Fitting an antibody to the charged helices of a transcription elongation factor

A helical surface crowded with charged side chains poses an awkward problem: a binder must strip water from those charges and offer something in return, while also fitting the nonpolar patches between them. The target here, a transcription elongation factor from Roseobacteraceae, presented such a surface to an antibody Fv. All structures and outcomes were obtained by computation, and none by experiment.

Target sequence: MDKSVLKTRLLELTRADYEAAREKYETLVAEARVTGDEPLDHDQQSRAESNGELAAAWDEAMHDDEARLRRLNEIDFGAKDEVTAGAAVELDGRMLVVCVATPEFDLDGRKVMGISPAAPIFRAMRGLGAGDSFEFNDTRHEITAVY

Starting Fv: VH: EVKLEESGGGLVQPGGSMKLSCAASGFGANLSEVDWVRQSPEKGLEWVAEITVLPDKTAIHYAESVKGRFTVSRDDSKSSVYLQMNSLRAEDTGIYYCSGFLGSYWGQGTLVTVSA VL: QVVLTQSPGIMSASPGEKVTITCSASSSVSFFYWFQQKPGTSPKLWIYSASNLESGVPARFRGSGSGTSYSLTISRMEAEDAATYYCQQILYRPYTFGGGTKLEIK

Computed backbone of the complex, before any changes:
């Protein structure tokens, strides 16, 4: 596993989330600015208030994505032999990466998912290595590799 | 940790051209996002251009003062980003930095002097 | 474009003094950075998203503000804090910087 390629992919996906959130925020703010001089009717005013609330939500999303980008950058993705931050863990035919939470994505024909250190499954397997087993949600799992 | 290094600066006459390079090295030396920022005593720090790699496109933006004269490009095989500067003017004089990852990484800068 | 106005342009402080540097934006912005620069070096990210200290920044630094009004505060000035500080907004292109505040030690 080339973990610099993995880190690059995680950063690209997370940067895309950040840019999408910024674009939605800019659109909502621009719509609020072009409503004109005249008093709004009830429907127009209700939409303006809803757009303001949506803009605030997308602003929060932008800040959350920035925090995820910076955390990814701080994590040491160097080779690991135990489940810790920066480790890629083979489990149940897929790869879990201890970093930040992400949706599942494909990398070099593998299914990969980022998990945060706050995730319950990380707590269940923290410090374990290849060949170790653990129980999670009444199911026994075996770690087949750690990178 | 990523290291950035600018090169290619020097003295150039007004109307001339110059190409700057920003080379990245180190673990995770991806250039998914690079900004060019310049600094002069008259104008302080001034954002110049941005290049960002997204899953479905590469986004490039320029400051109005350089649009049409400057072009950003990248070469992933060399982990490098370039700033092609044409039709240079005295007000383009300054130290040019490349900056990455939302301002977390900066090179040491390369001086560009535009003088007759 | 969004204009950032820093105040003061130059100031001095004795060791142990509280320092406040301000940055005012011409329109509301929600992404606001502070950089520290010492002579002969490049800028260093110091505070991101108005209030988050970059790794390695001493805890005596604090960023605050929202909308159009932002500040950087040093609770107790130390000699190593002498530098020029720049604010930047990165919400709207062009990503504008403030004019800088040169902070000197007495």
């Amino acid at each position: 596993m080339d973990k610099s390629v993995l880190k690059t992919r995680l950063l690209e996906l997370t940067r895309a989330d950040y840019e999408a959130a910024r674009e939605k925020y800019e659109t909502l703010v621009a719509e609020a600015r072009v409503t004109g001089d005249e008093p709004l009717d009830h429907d127009q005013q209700s939409r303006a208030e809803s757009n303001g609330e949506l803009a605030a939500a997308w602003d929060e999303a932008m800040h959350d994505d920035e925090a995820r980008l910076r955390r990814l950058n701080e994590i040491d993705f160097g080779a690991k032999d135990e489940v810790t931050a920066g480790a890629a863990v083979e489990l149940d035919g897929r790869m879990l990466v201890v970093c930040v939470a992400t949706p599942e994505f494909d990398l070099d024909g593998r299914k990969v998912m980022g998990i945060s250190p706050a995730a319950p499954i990380f707590r269940a397997m923290r410090g374990l290595g290849a060949g170790d087993s653990f129980e999670f949600n009444d199911t026994r799992h075996e770690i087949t590799a750690v990178y | 940790e990523v290291k950035l290094e600018e090169s290619g600066g020097g003295l150039v006459q007004p109307g001339g051209s110059m190409k700057l390079s920003c080379a990245a090295s180190g673990f995770g030396a991806n250039l998914s996002e690079v900004d060019w920022v310049r600094q002069s005593p008259e104008k302080g720090l001034e954002w110049v251009a941005e290049i960002t790699v997204l899953p479905d496109k590469t986004a490039i933006h320029y400051a109005e003062s350089v649009k049409g004269r400057f072009t950003v490009s990248r070469d992933d095989s060399k982990s490098s980003v370039y700033l092609q500067m044409n039709s240079l003017r005295a007000e383009d004089t300054g130290i040019y930095y490349c900056s990455g990852f939302l301002g977390s990484y900066w090179g040491q800068g390369t001086l560009v002097t535009v003088s007759a | 474009q969004v204009v950032l106005t820093q105040s003061p342009g130059i100031m001095s402080a004795s060791p142990g003094e509280k320092v406040t540097i301000t940055c005012s934006a011409s329109s509301s912005v929600s992404f606001f950075y502070w950089f520290q620069q010492k002579p002969g070096t490049s800028p260093k990210l110091w505070i991101y998203s108005a209030s988050n200290l970059e790794s390695g920044v001493p805890a005596r630094f604090r960023g605050s503000g929202s909308g159009t009004s932002y500040s950087l505060t040093i609770s107790r000035m130390e000699a190593e804090d002498a530098a020029t500080y720049y604010c930047q907004q990165i919400l709207y292109r062009p990503y504008t910087f403030g004019g800088g505040t040169k902070l000197e030690i007495k």

Binder residues carry H: or L: for the heavy or light chain, numbered sequentially along each chain, while target residues have no prefix. Each variant was built on and compared with the incumbent, the best design so far.

At the start, H:F27 lay against K3, S4, K7 and F77, H:E33 paired with R15, and CDR-H3 met L11, L69, R70 and N73. The light chain reached from Y18, R22 and Y25 across to D59, M62, H63, E66 and R70.

The first variant, L:Y33L with L:R93T, was predicted to impair binding severely. L:Y33 had hydrogen-bonded to E66 and R70, which leucine cannot do, whereas L:R93 had sat near the like charge of R22. The variant could not be placed reliably on the target, so blaming the lost tyrosine was only an inference.

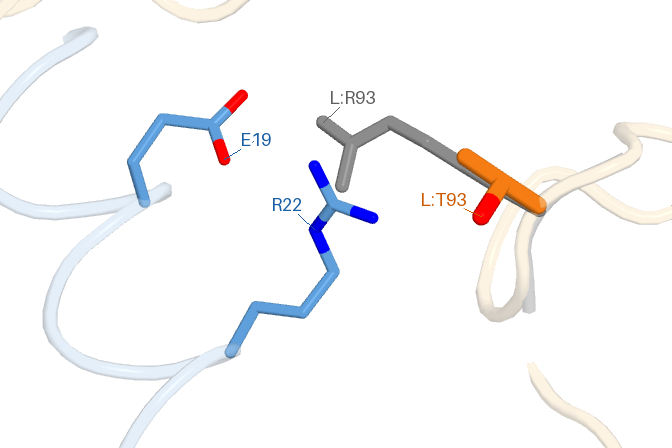
L:R93T near E19 and R22, overlaid on the incumbent's pose, with the old side chain gray, the new one orange and target residues blue. The close-ups each come from a single predicted structure, whose polar contacts are dashed; the text goes by what most predictions agree on, which may be fewer bonds.

H:F27I, H:F101L and L:I90W together left predicted binding about the same. H:I27 kept S4, K7 and F77 but lost K3, H:L101 retained only N73, and L:W90 remained peripheral. New contacts from H:G28 to S4 and H:S32 to E12 may have offset the losses.

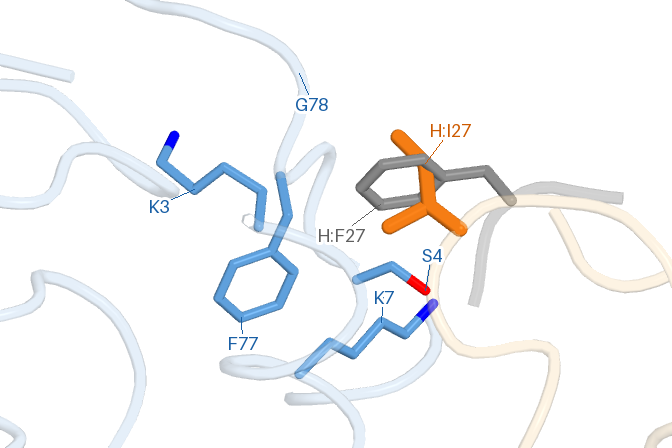
H:F27I with K3, S4, K7, F77 and G78.

A large predicted loss of binding followed L:Y48D with L:Y95Q. The framework residue L:D48 gained a salt bridge to R70 but also approached the negative E66, and L:Q95 lost the tyrosine's hydrogen bond to R22. An acid that attracts one target residue can repel its neighbor, a plausible cost here.

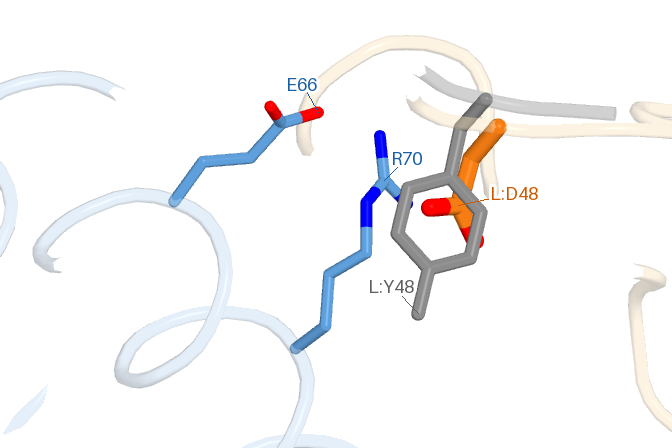
L:Y48D with E66 and R70.

Combining L:F31Y and L:Y33K was predicted to impair binding greatly. L:F31 had rested against Y18, M62, H63 and E66, and no dependable pose emerged to show the new contacts. Lysine might suit E66 but would repel R70, whereas a tyrosine hydroxyl can both donate and accept hydrogen bonds.

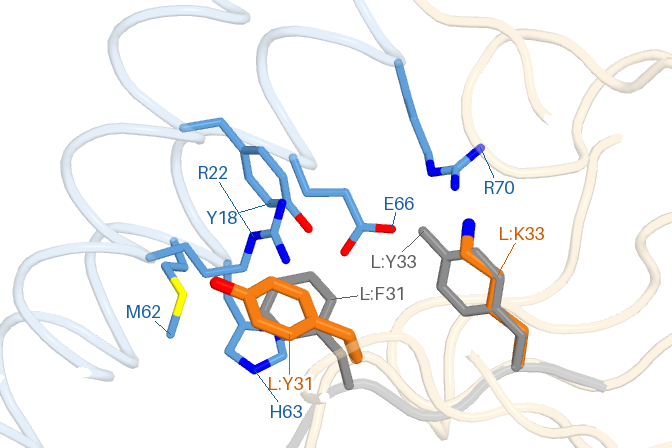
L:F31Y and L:Y33K, overlaid on the incumbent's pose, with Y18, M62, H63, E66 and R70.

With H:F27M and L:Y48S, predicted binding was impaired. H:M27 left the phenylalanine's site and only grazed G78, while L:S48 still met R70 with a much smaller side chain. Either change could have cost useful packing.

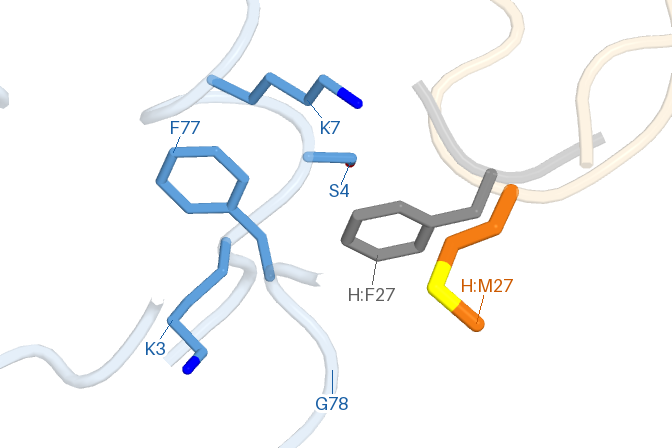
H:F27M with K3, S4, K7, F77 and G78.

H:T52I with L:F31R was predicted to improve binding, and this variant became the incumbent. L:R31 traded much of the ring's packing for salt bridges to D59 and E66, a reasonable match for that acidic stretch. H:I52 lay against E19 where threonine had met R15, and H:E50 no longer crowded the like charge of E19. Either mutation could have contributed.

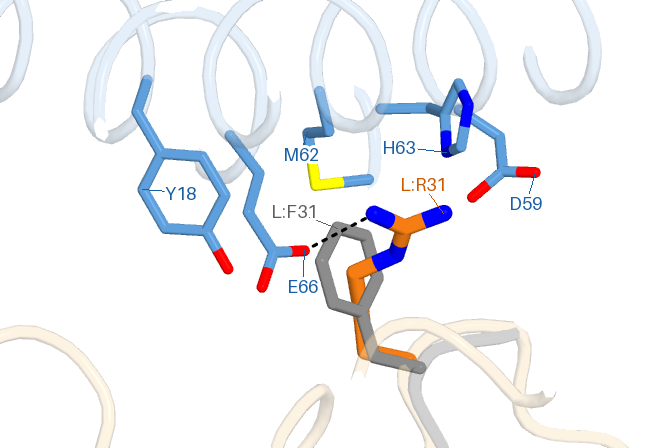
L:F31R with Y18, D59, M62, H63 and E66.

Predicted binding hardly moved with L:E54Q and L:L91M, and the incumbent stayed. L:Q54, like the glutamate, only brushed R70. L:M91 kept Y25, lost M62 and made a backbone hydrogen bond to R22, apparently an even exchange.

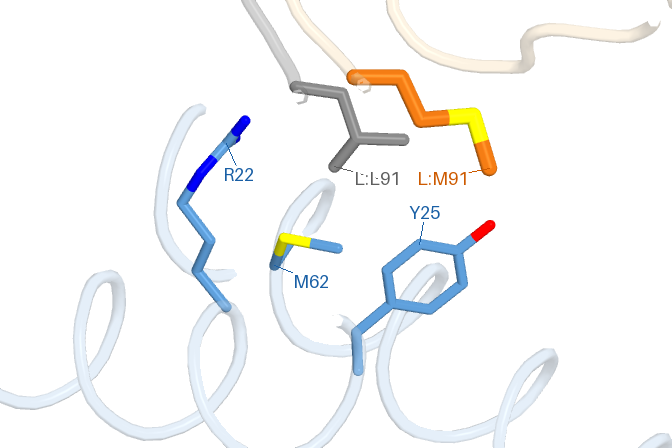
L:L91M with R22, Y25 and M62.

Next, H:F101I with L:Y48H was predicted to improve binding, and both mutations were carried forward. H:I101 kept L11 and N73 but gave up L69 and R70. L:H48 preserved the packing against R70 and added a hydrogen bond. A compact polar ring may engage that arginine without repelling E66, although its effect was not isolated.

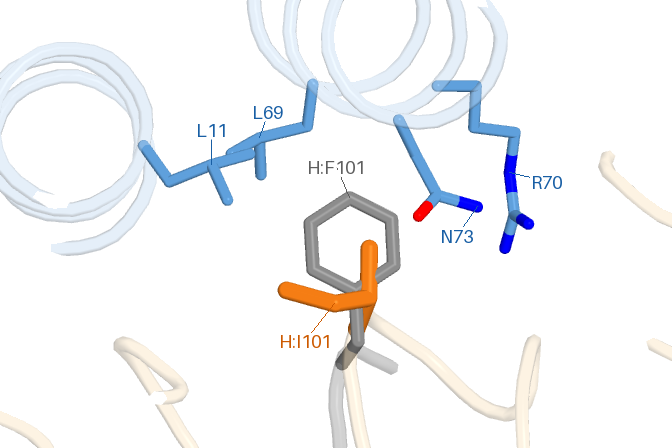
H:F101I with L11, L69, R70 and N73.

H:V53K with H:L102S was predicted to impair binding sharply. H:L102 had lain against E66 and L69, with its backbone hydrogen-bonded to R70. The pose shifted, leaving H:S102 faintly touching K24 and W58, and H:K53 without the valine's contact to E12. Removing the leucine may have dislodged an anchor.

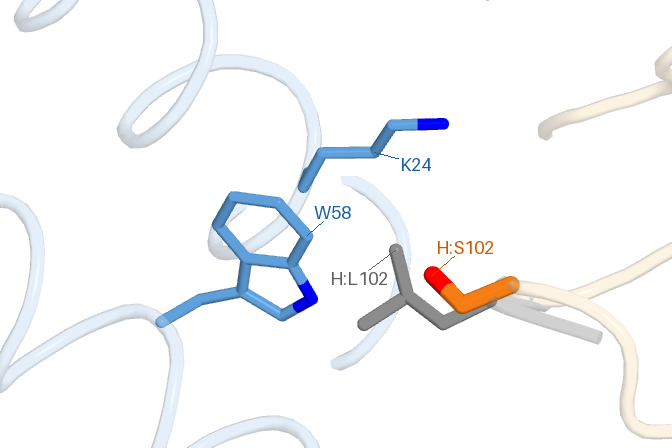
H:L102S with K24 and W58, the incumbent overlaid on the variant's pose.

The pair H:F27L and H:L54M made little predicted difference to binding. H:M54 met A16 and E19 as leucine had, while H:L27 held no lasting contact. The phenylalanine thus seemed dispensable here, perhaps because H:N30 gained a hydrogen bond to T8 and H:P55 moved onto E12 and L13.

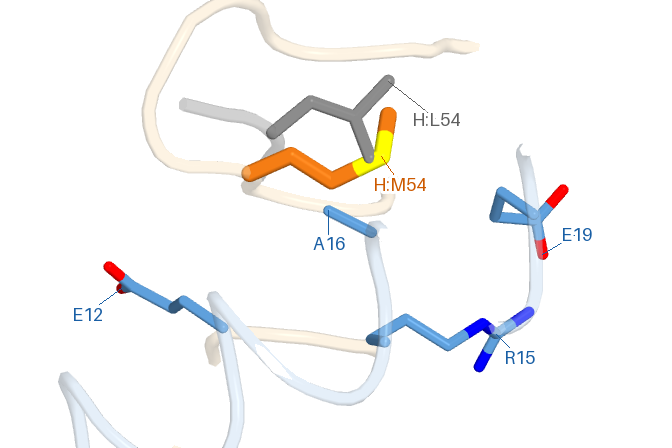
H:L54M with E12, R15, A16 and E19.

For H:L102E with L:Y92L, the prediction was impaired binding. The pose moved: H:E102 abandoned E66, L69 and R70 for a salt bridge with R15, and H:E33 lost its own bridge to that arginine. L:L92 met Y25 instead of E26. The new ion pair seemingly just replaced an old one, at the expense of packing.

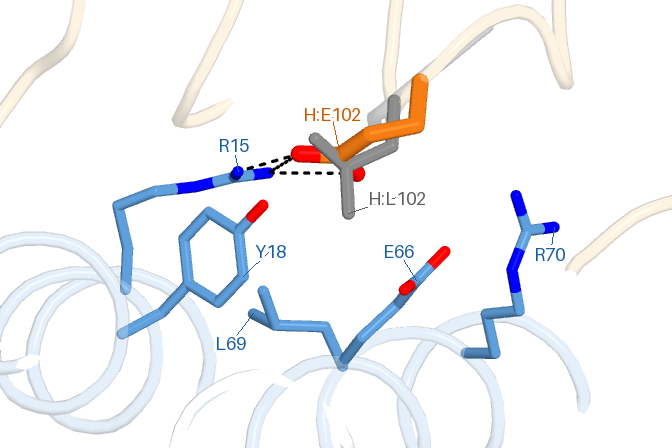
H:L102E with R15, Y18, E66, L69 and R70.

H:L54K and H:D56N left predicted binding essentially unchanged. H:K54 gave up the leucine's packing on A16 and E19 and only skimmed E19 and E23, while neither residue at H:56 engaged the target steadily. Nearby opposite charges did not guarantee a salt bridge.

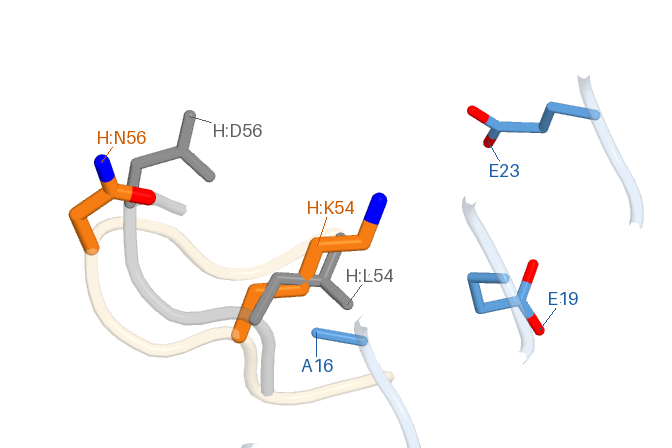
H:L54K and H:D56N with A16, E19 and E23.

Nor did H:S32T with L:Y95F appreciably alter predicted binding. Threonine's extra methyl group extended contact from E12 to T8 and L11, with no evident net gain. L:Y95 was already marginal near R15 and R22 in this incumbent, so losing its hydroxyl probably cost little.

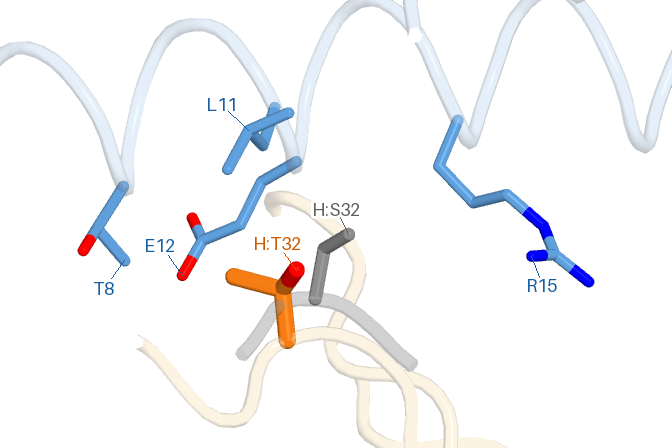
H:S32T with T8, L11, E12 and R15.

The combination of H:E33D, H:V53K and H:L54S was predicted to improve binding and replaced the incumbent. The shorter H:D33 kept the salt bridge to R15, and H:K53 added one to E12. H:S54 largely withdrew, while H:P55 settled against R9, E12 and L13. The same lysine had made no steady contact alongside H:L102S, suggesting that its value depended on the surrounding fit.

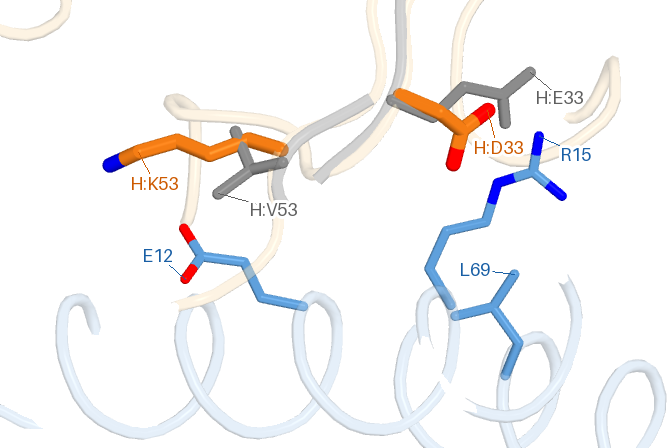
H:E33D and H:V53K with E12, R15 and L69.

Together, H:F27L, H:S32E and H:K53R were predicted to impair binding. H:R53 preserved the bridge to E12, H:L27 lost K3, and H:I101 lost a contact with L69 that it had regained in the incumbent. H:E32 formed a bridge to R15 but lay against E12, so it may have crowded an already acidic neighborhood.

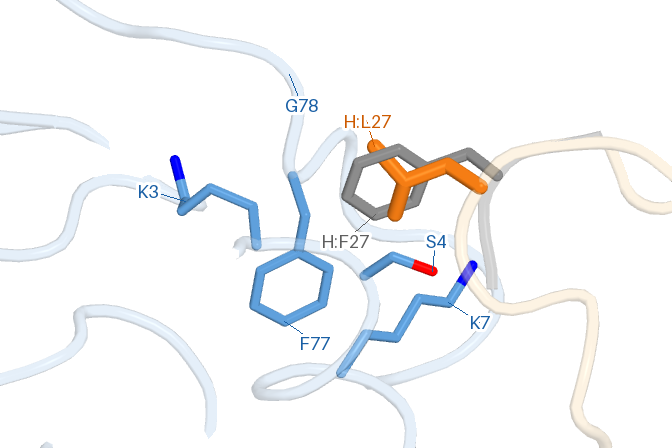
H:F27L with K3, S4, K7, F77 and G78.

Impaired binding was the prediction for H:L102Y with L:S49H. L:H49 kept the serine's hydrogen bond to E66 and added packing there and at H63. H:Y102 reached beyond E66 and L69 to R15 and Y18, but its backbone bond to R70 disappeared, as did the contact of H:I101 with L69. The larger ring possibly pushed the loop out of place.

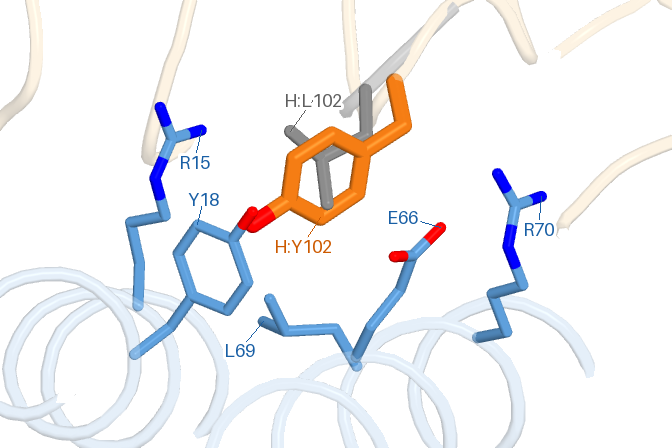
H:L102Y, from the variant with L:S49H, with R15, Y18, E66, L69 and R70.

H:S32N with H:L102Y was predicted to impair binding heavily. H:N32 hydrogen-bonded to the T8 backbone but lost L11. This time H:Y102 kept the bond to R70 and added one to R15, yet H:I101 again lost L69, H:P55 lost R9 and L:R31 lost H63. Poorer packing was a possible cause, but the contacts did not explain so large a drop.

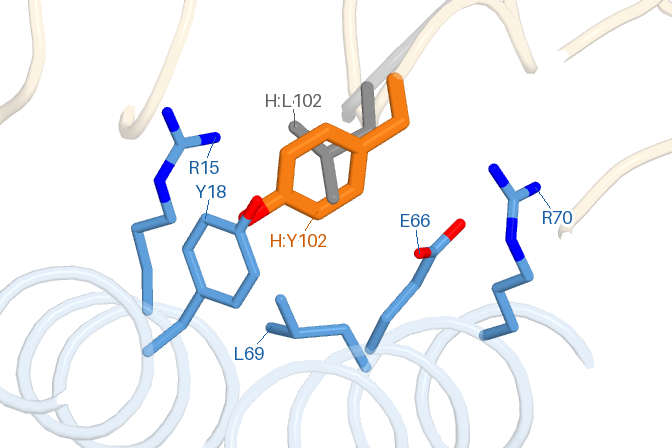
H:L102Y, from the variant with H:S32N, with R15, Y18, E66, L69 and R70.

The best design overall carried H:E33D, H:T52I, H:V53K, H:L54S, H:F101I, L:F31R and L:Y48H. Its interface was modelled with confidence, and its predicted binding was far better than that of the starting Fv.

Final Fv: VH: EVKLEESGGGLVQPGGSMKLSCAASGFGANLSDVDWVRQSPEKGLEWVAEIIKSPDKTAIHYAESVKGRFTVSRDDSKSSVYLQMNSLRAEDTGIYYCSGILGSYWGQGTLVTVSA VL: QVVLTQSPGIMSASPGEKVTITCSASSSVSRFYWFQQKPGTSPKLWIHSASNLESGVPARFRGSGSGTSYSLTISRMEAEDAATYYCQQILYRPYTFGGGTKLEIK

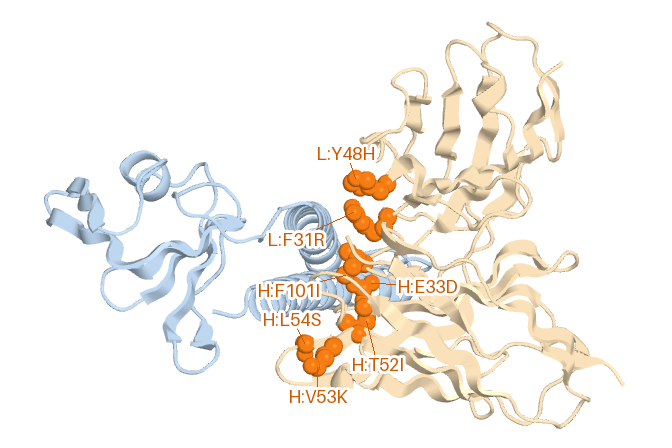
The final complex, with the target pale blue, the binder pale orange and the side chains that differ from the start as orange spheres.

The predictions favored matching charges locally, although mutations always came in groups, so individual preferences remained inferences. In the final model, E66 was met by arginine at L:31, E12 by lysine at H:53, and R15 by acids at H:33 and H:50. R70 took hydrogen bonds from tyrosine at L:33, histidine at L:48 and serine at H:104, plus a salt bridge from L:E54. Around L69, the predictions favored medium-sized aliphatic side chains, isoleucine at H:101 and leucine at H:102. H:F27 covered the patch by F77 but was sometimes replaceable, and H:54 tolerated varied chemistry.

The predictions argued against replacing L:Y33 or H:L102, since every variant that did so fared worse. They also discouraged aspartate or serine at L:48, glutamate or asparagine at H:32, and any new salt bridge gained at the cost of packing or next to a like charge.